Side-chain changes in a nanobody against a UBN2 domain-containing protein

The target was a UBN2 domain-containing protein from Maleae: MDLDVALREEEPDVPEEDDSTKITNKYEKWHKANRMTILIMKGAMSDTVRCGIADMESAKEFFASIEAKFKESDKAETGNLMNSLTTTKFVDGSAREHILGLIDIATKLNALDVAISDPFLVHLALNSLPSEYSQLKSTYNAQKEKWDLNELIAICVHEHKIREKQGC

The starting nanobody, numbered sequentially along its chain, was: QVQLQESGGGLVQSGGSLRLSCAASRNDVNFVAMGWYRQAPGNQRELVASIEEDGFEMYVDSVKGRFTISRDIAENTVYLQMNSLNPEDTAVYYCKGLAYEEDDYYSYWGKGTQVTVSS

Predicted starting complex, target first:
């Protein structure tokens, strides 16, 4: 049974008494597909999600409501990720894990259709470092070469290692 | 000046393996990272894998589980073992080294080696 027909095609007109069996069967098939599609979508949802979406007679309208709910959640997640990306600062611990965390945020934003370019992310990562690394930002801005994210990680790890040896 | 020289490229059948090598001309350069990049015709050069001074490895998702980067620090040489090759891996492969010299960071590129994977 082609259950997705209720998502692809408009509801057929109500058959009249003199319409052919072909027309009547198309109408009944569409409505069976429509009911089954709604039940399948409801069965795939958690109780929490299901309670947040109004019941509808049309599978098309029900699916549109689900999409709108997920887009609303995506907008909130995008805002949270953007805030995290711009405000997260490296305090202590592993510089590698910090920068990998920023890359993970940028990857998640890209999956939500918010593209964060690597050059932009390098600047964000440099700005997230504490003042003892401020010379690194000045050095990057004075040179013509751009660093990849993996190179930025290696430099930060090396700079931390140098500072540990100097006892500062 | 340090120079990087790639070797080990060539023609290989789909499903085959190759091992790339990249040797530095001097052993006294401190590379804080070394890596492999590739460029297919019409595409931008992209990172494939990198290895840091402390042995931390990074891979692009498309090669994870198939490619392995390794390094001989004493010889200032980096390797890329490429297994389960497919035609989409066809590219010029470039070695890159990030050196710490005279309190600053410098990048060095190899000239590239061609890898061609036939169907």
């Amino acid at each position: 049974m082609d259950l997705d027909v209720a998502l692809r095609e408009e509801e057929p007109d109500v058959p009249e008494e003199d319409d052919s069996t072909k027309i009547t069967n198309k109408y009944e098939k569409w409505h069976k597909a429509n009911r089954m599609t709604i039940l399948i979508m409801k069965g795939a949802m958690s109780d929490t999600v299901r309670c947040g979406i109004a019941d509808m007679e049309s599978a098309k309208e029900f699916f549109a409501s689900i999409e709108a709910k997920f887009k609303e959640s995506d907008k909130a997640e995008t805002g949270n990720l953007m805030n995290s990306l711009t405000t997260t600062k490296f305090v202590d611990g592993s510089a590698r894990e910090h920068i990998l965390g920023l890359i993970d945020i940028a990857t998640k934003l890209n999956a939500l259709d918010v593209a964060i370019s690597d050059p932009f992310l390098v600047h964000l990562a440099l700005n997230s470092l504490p003042s003892e690394y401020s010379q690194l930002k000045s050095t990057y801005n004075a040179q013509k070469e751009k660093w990849d994210l993996n190179e930025l990680i290696a430099i930060c790890v090396h700079e931390h290692k140098i500072r540990e040896k100097q006892g500062c | 000046q340090v120079q990087l020289q790639e070797s080990g490229g060539g023609l290989v059948q789909s499903g085959g393996s190759l091992r790339l090598s990249c040797a530095a001309s001097r052993n006294d350069v401190n590379f804080v990272a070394m890596g492999w990049y590739r460029q297919a015709p019409g595409n931008q050069r992209e990172l494939v894998a990198s290895i840091e001074e402390d042995g931390f490895e990074m891979y692009v998702d498309s090669v994870k589980g198939r490619f392995t980067i390794s390094r001989d620090i004493a010889e200032n040489t980096v390797y890329l073992q490429m297994n389960s090759l497919n035609p989409e891996d066809t590219a010029v492969y470039y070695c890159k080294g990030l050196a710490y010299e005279e309190d600053d960071y410098y990048s060095y590129w190899g000239k590239g080696t061609q890898v061609t994977v036939s169907s």

Every structure and every effect on binding described here was predicted by computation, not measured.

The first variant, S50Y with S107Y, was predicted to impair binding severely. In the binder's CDR3, Y107 kept a hydrogen bond to target E145 and reached Q143, while Y50 in CDR2 added contact with target E151. However, binder Y37, L47 and M58 lost packing against target D148, N150 and I153, respectively, suggesting that the added bulk displaced that face of the nanobody.

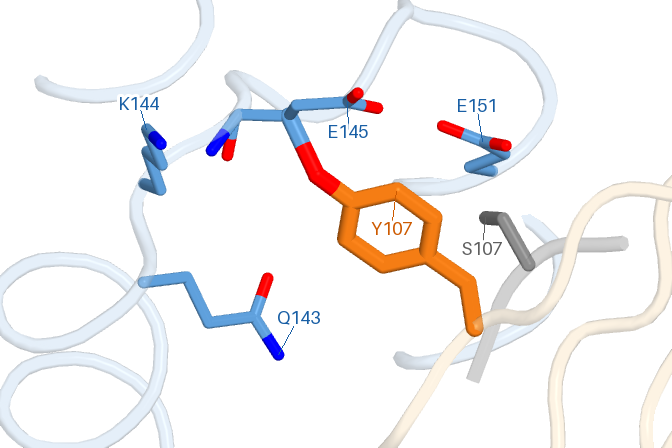
S107Y near target Q143, E145 and E151, with the old side chain gray, the new one orange and target residues blue. In every panel, a dashed line is a polar contact in that particular model; the discussion ignores those that don't recur across predictions.

F56D with D104N left predicted affinity about the same. Binder D56 still lay against target R96 and added a salt bridge, perhaps only compensating for the lost ring. Binder residue 104 grazed target T139 in either form.

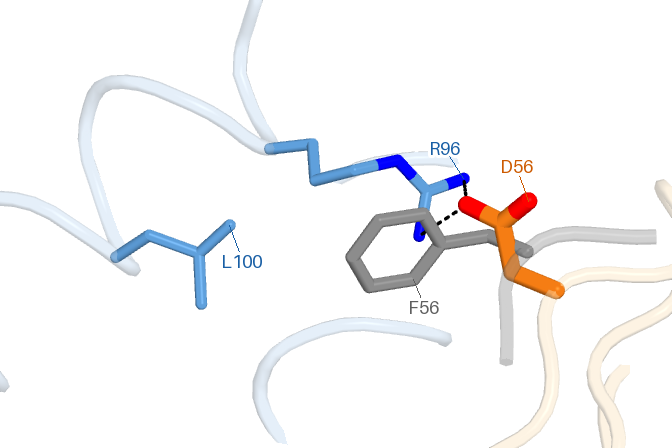
F56D beside target R96 and L100.

N30H with E52D was expected to enhance affinity, and this variant replaced the starting design as the baseline. The shorter binder D52 held its salt bridge to target R96 but left A154, and binder D54 gained a bridge to target K161. Residue 30 in CDR1 remained at the fringe of target H158. Better charge pairing may explain the gain, though neither change was tested alone.

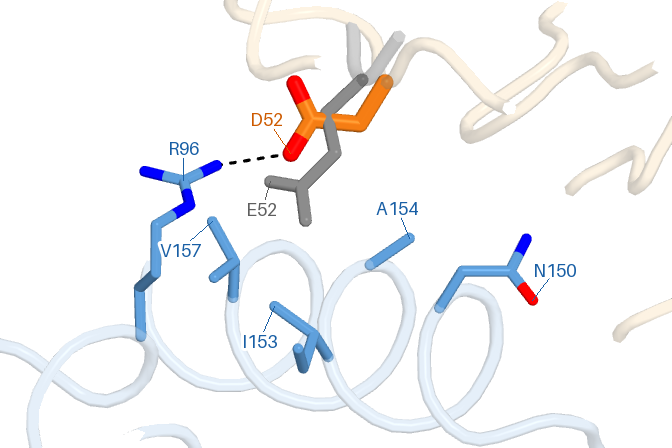
E52D among target R96, I153 and A154.

A33N with S107P was predicted to stabilize the complex, and both changes joined the baseline. Where alanine had scarcely reached target A154, binder N33 rested against it and hydrogen-bonded to target N150, apparently filling spare room. Binder P107, having no hydroxyl, exchanged a hydrogen bond to target E145 for packing.

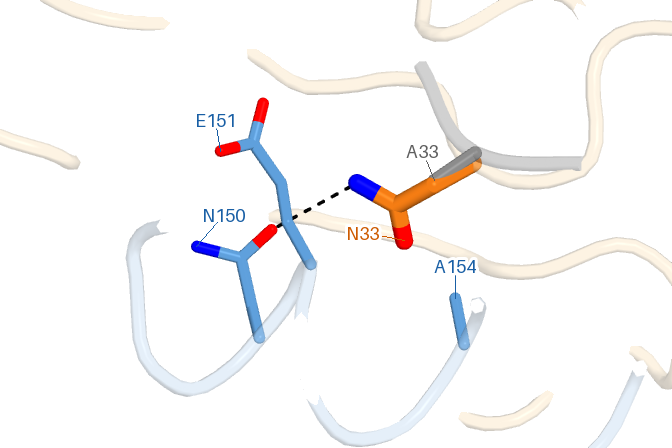
A33N facing target N150, E151 and A154.

With F56Y and D104G, predicted affinity hardly moved. Binder Y56 stayed on target R96 but lost the contact with target L100 that phenylalanine made in the baseline, and binder G104 had no lasting partner. New polar links from binder S50 to target N150 and binder K96 to target E145 brought no evident net benefit.

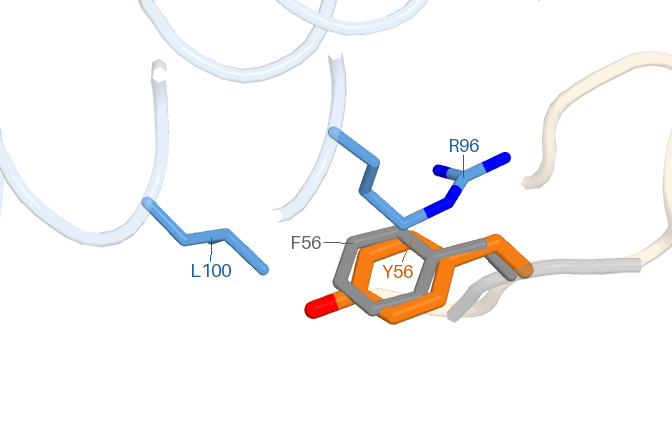
F56Y next to target R96 and L100.

Predicted affinity was much lower with S50N and Y100H. Binder Y100 had spanned target H158 and I162, whereas the smaller histidine hydrogen-bonded to H158 and let go of I162. Binder N50 stayed against target N150, but framework Y37 and L47 lost their packing, and binder E53 switched from target K161 to H158. Either change could have been responsible, although the same framework losses had appeared in the S50Y variant.

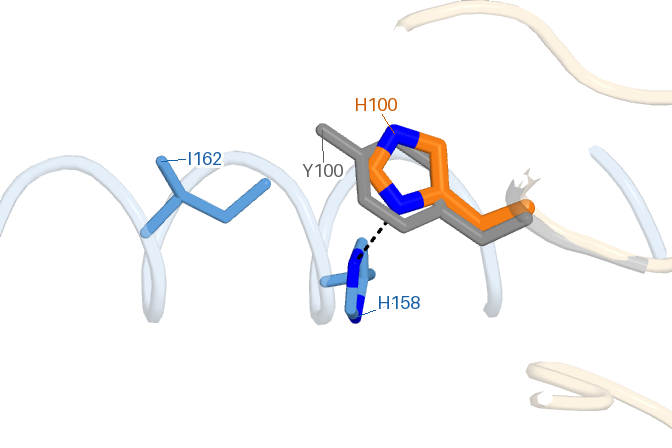
Y100H alongside target H158 and I162.

N33L with D52E was expected to have little effect on affinity. Binder L33 replaced the hydrogen bond with packing across target N150, E151 and A154. Binder E52 regained target A154, while binder D54 lost its bridge to target K161. These gains and losses may have cancelled.

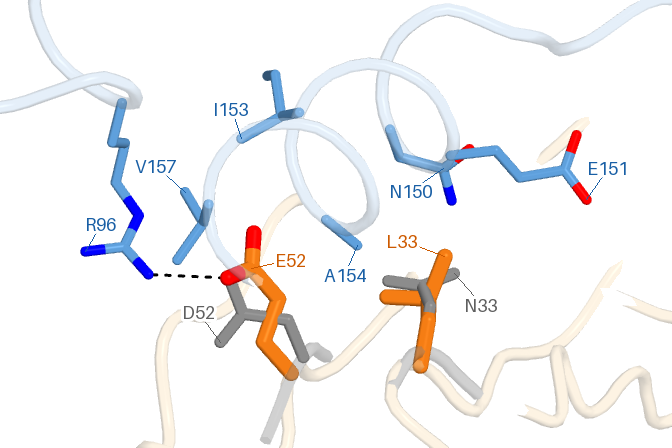
N33L and D52E with target R96, N150, E151 and A154.

F56W with Y105S was predicted to destabilize the complex. Binder W56 preserved the contacts with target R96 and L100. Binder Y105 had covered target I155, H158 and E159, hydrogen-bonding to the histidine and glutamate, but serine bonded to target Q143 and W147 instead. Contacts with target N150 and I153 also thinned. Losing the tyrosine seemed the likelier cause.

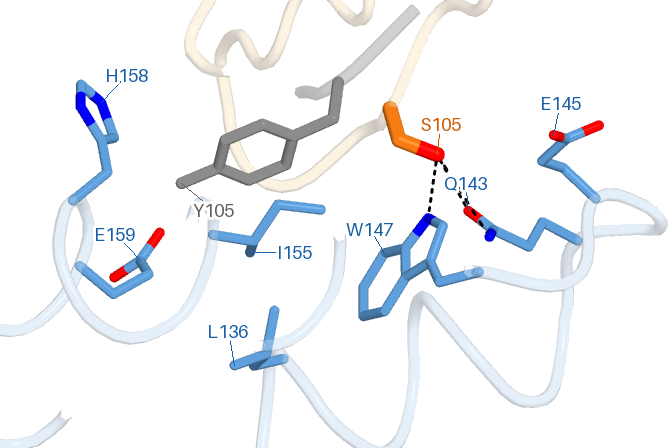
Y105S amid target Q143, W147, I155, H158 and E159.

V32N with N33H was expected to reduce affinity sharply. Binder V32 had sat against target H158, which the polar asparagine only brushed. Binder H33 touched target E151 and A154 but lacked the hydrogen bond to N150. Since leucine had been tolerated without that bond, lost valine packing or an awkward histidine fit was the more plausible explanation.

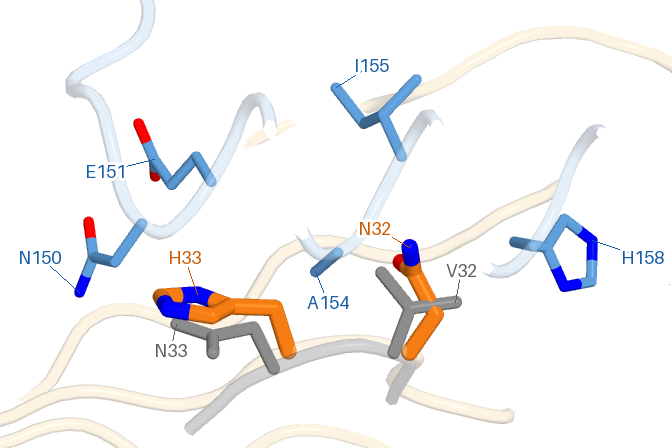
V32N and N33H opposite target N150, E151, A154 and H158.

H30D with N33L made no appreciable difference to predicted binding. Binder residue 30 stayed marginal to target H158, and binder L33 again spread over target N150, E151 and A154, seemingly a fair substitute for asparagine. Binder S50 picked up a hydrogen bond to target N150, while binder P107 lost its packing on target E145.

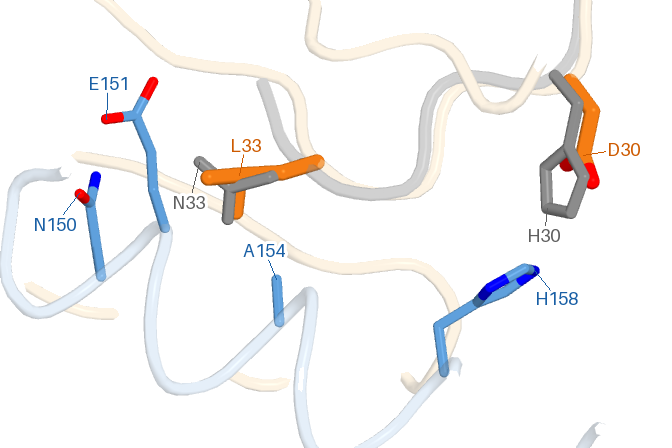
H30D and N33L with target N150, E151, A154 and H158.

Predicted affinity held steady with V32I and M34R. Binder I32 kept target H158 and extended to A154 and I155, while binder R34, like methionine, made no persistent target contact. The contacts did not explain why the extra packing brought no gain.

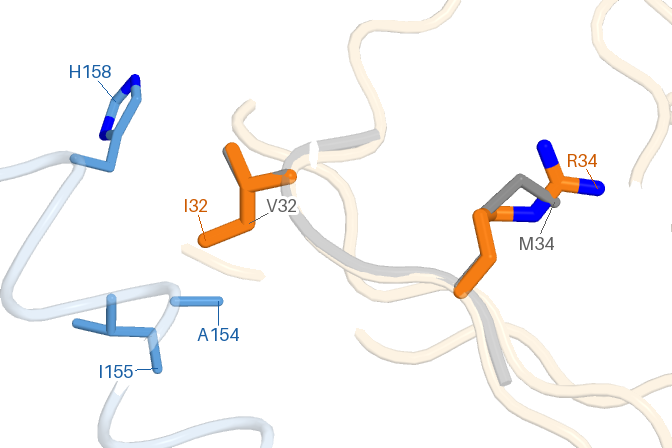
V32I and M34R, shown with target A154, I155 and H158.

V32T with Y105R was predicted to impair binding greatly. Binder T32, shaped like valine but more polar, still met target H158. Binder R105 retained target I155 and formed a salt bridge with E159, yet lost H158 altogether. A flexible charged chain was probably a poor replacement for the ring, though threonine may have contributed.

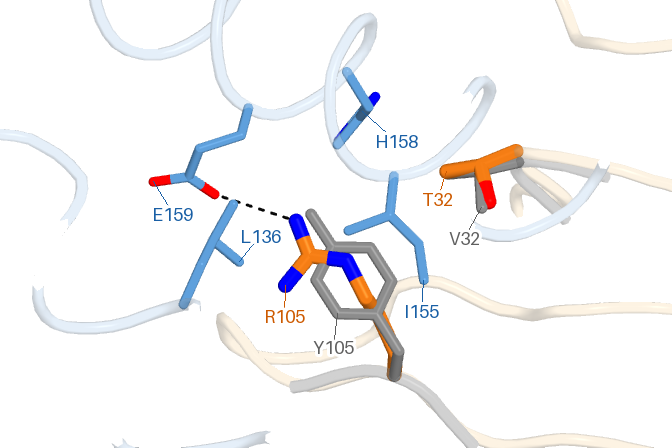
V32T and Y105R near target I155, H158 and E159.

For H30D with N33A, predicted affinity was lower. Binder A33 gave up the hydrogen bond to target N150 and most contact with A154, and binder E53 lost its bridge to target K161. Because H30D had been tolerated alongside leucine, the comparison pointed to position 33, where alanine appeared too small.

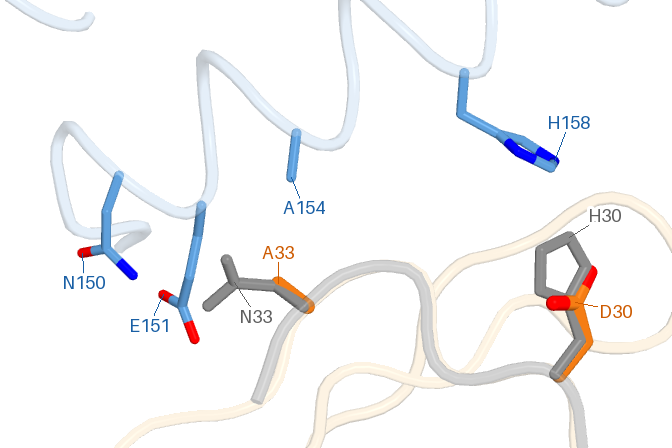
H30D and N33A with target N150, A154 and H158.

E53T with Y105L was expected to reduce affinity. Neutral binder T53 could not form the salt bridge to target K161. Binder L105 lay against target W147 and I155 but lost the hydrogen bonds to H158 and E159. Binder Y100 bonded to target E159 while leaving I162, and binder N33 lost its bond to target N150. Hydrophobic bulk alone may not have sufficed at position 105.

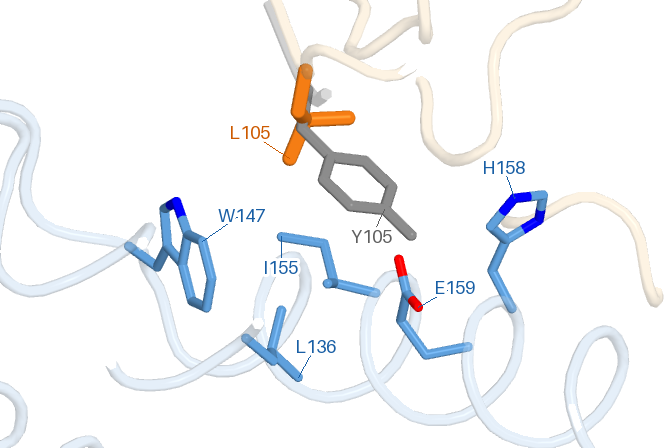
Y105L among target W147, I155, H158 and E159.

F56Y with M58I left the predicted stability of the complex essentially unchanged. Binder Y56 and I58 kept target R96 and N150, respectively, while losing target L100 and I153, which suggested that the latter contacts were dispensable.

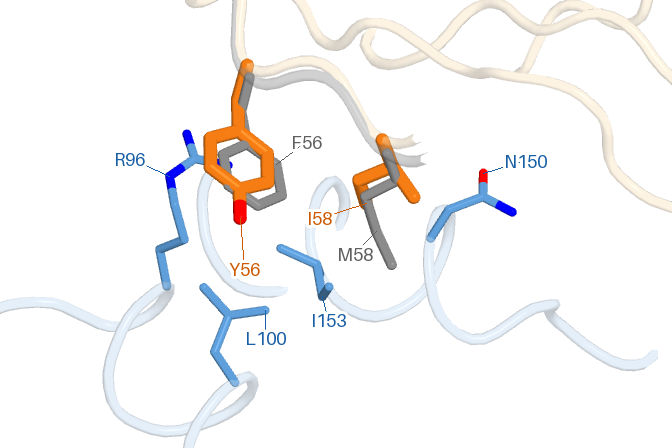
F56Y and M58I beside target R96, L100, N150 and I153.

E53D with Y106F was predicted neither to improve nor to impair binding noticeably. The shorter binder D53 fell almost out of reach of target K161, and binder residue 106 had no regular target partner before or after. The lost salt bridge seemed to matter little, perhaps because binder D54 also paired with that lysine.

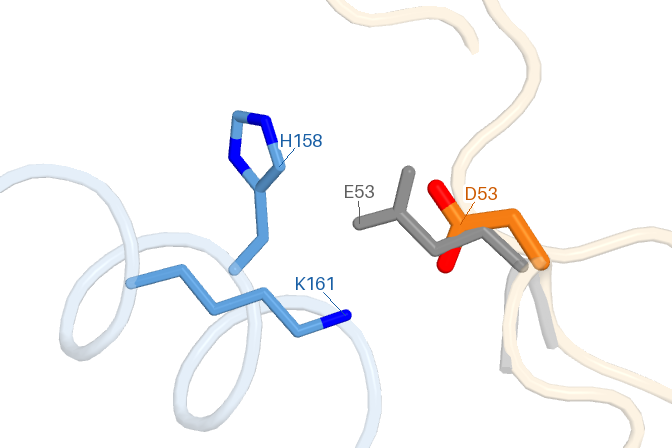
E53D near target H158 and K161.

The best design overall carried N30H, A33N, E52D and S107P, and its predicted affinity was much higher than that of the starting nanobody. Its interface was modelled with confidence, and its sequence was: QVQLQESGGGLVQSGGSLRLSCAASRNDVHFVNMGWYRQAPGNQRELVASIDEDGFEMYVDSVKGRFTISRDIAENTVYLQMNSLNPEDTAVYYCKGLAYEEDDYYPYWGKGTQVTVSS

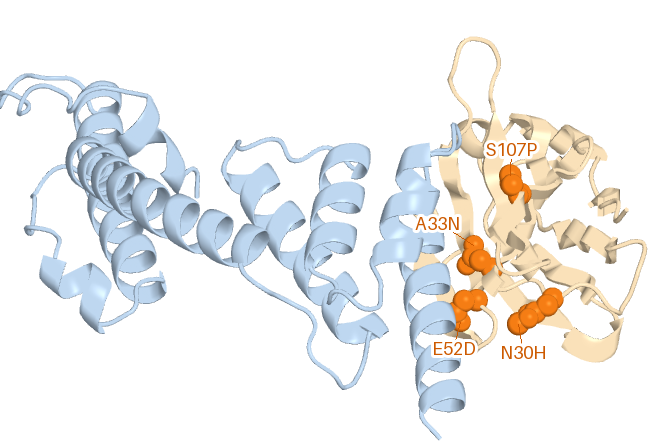
The whole final complex, with the target pale blue, the binder pale orange and the side chains that differ from the start as orange spheres.

Against this target, the predictions favored a binder that covered the helix from N150 to I162. In CDR3 that meant tyrosine at 105, offering both a ring and hydrogen bonding to the patch of target I155, H158 and E159, supported by binder L98 and Y100. In CDR1 they favored valine or isoleucine at 32 against target H158, and asparagine or leucine at 33 over target N150 and A154. Acidic residues at binder 52 to 54 complemented target R96 and K161, and proline at binder 107 was accommodated against target E145. Binder positions 30, 56 and 104 appeared permissive.

The predictions also favored keeping the small serine at binder 50, with framework Y37 and L47 seated on target D148 and N150. The binder changes to avoid were larger residues at 50, polar ones at 32, alanine or histidine at 33, tyrosine at 107, and replacement of Y100 or Y105. Because changes came in pairs, most of these preferences remained inferences.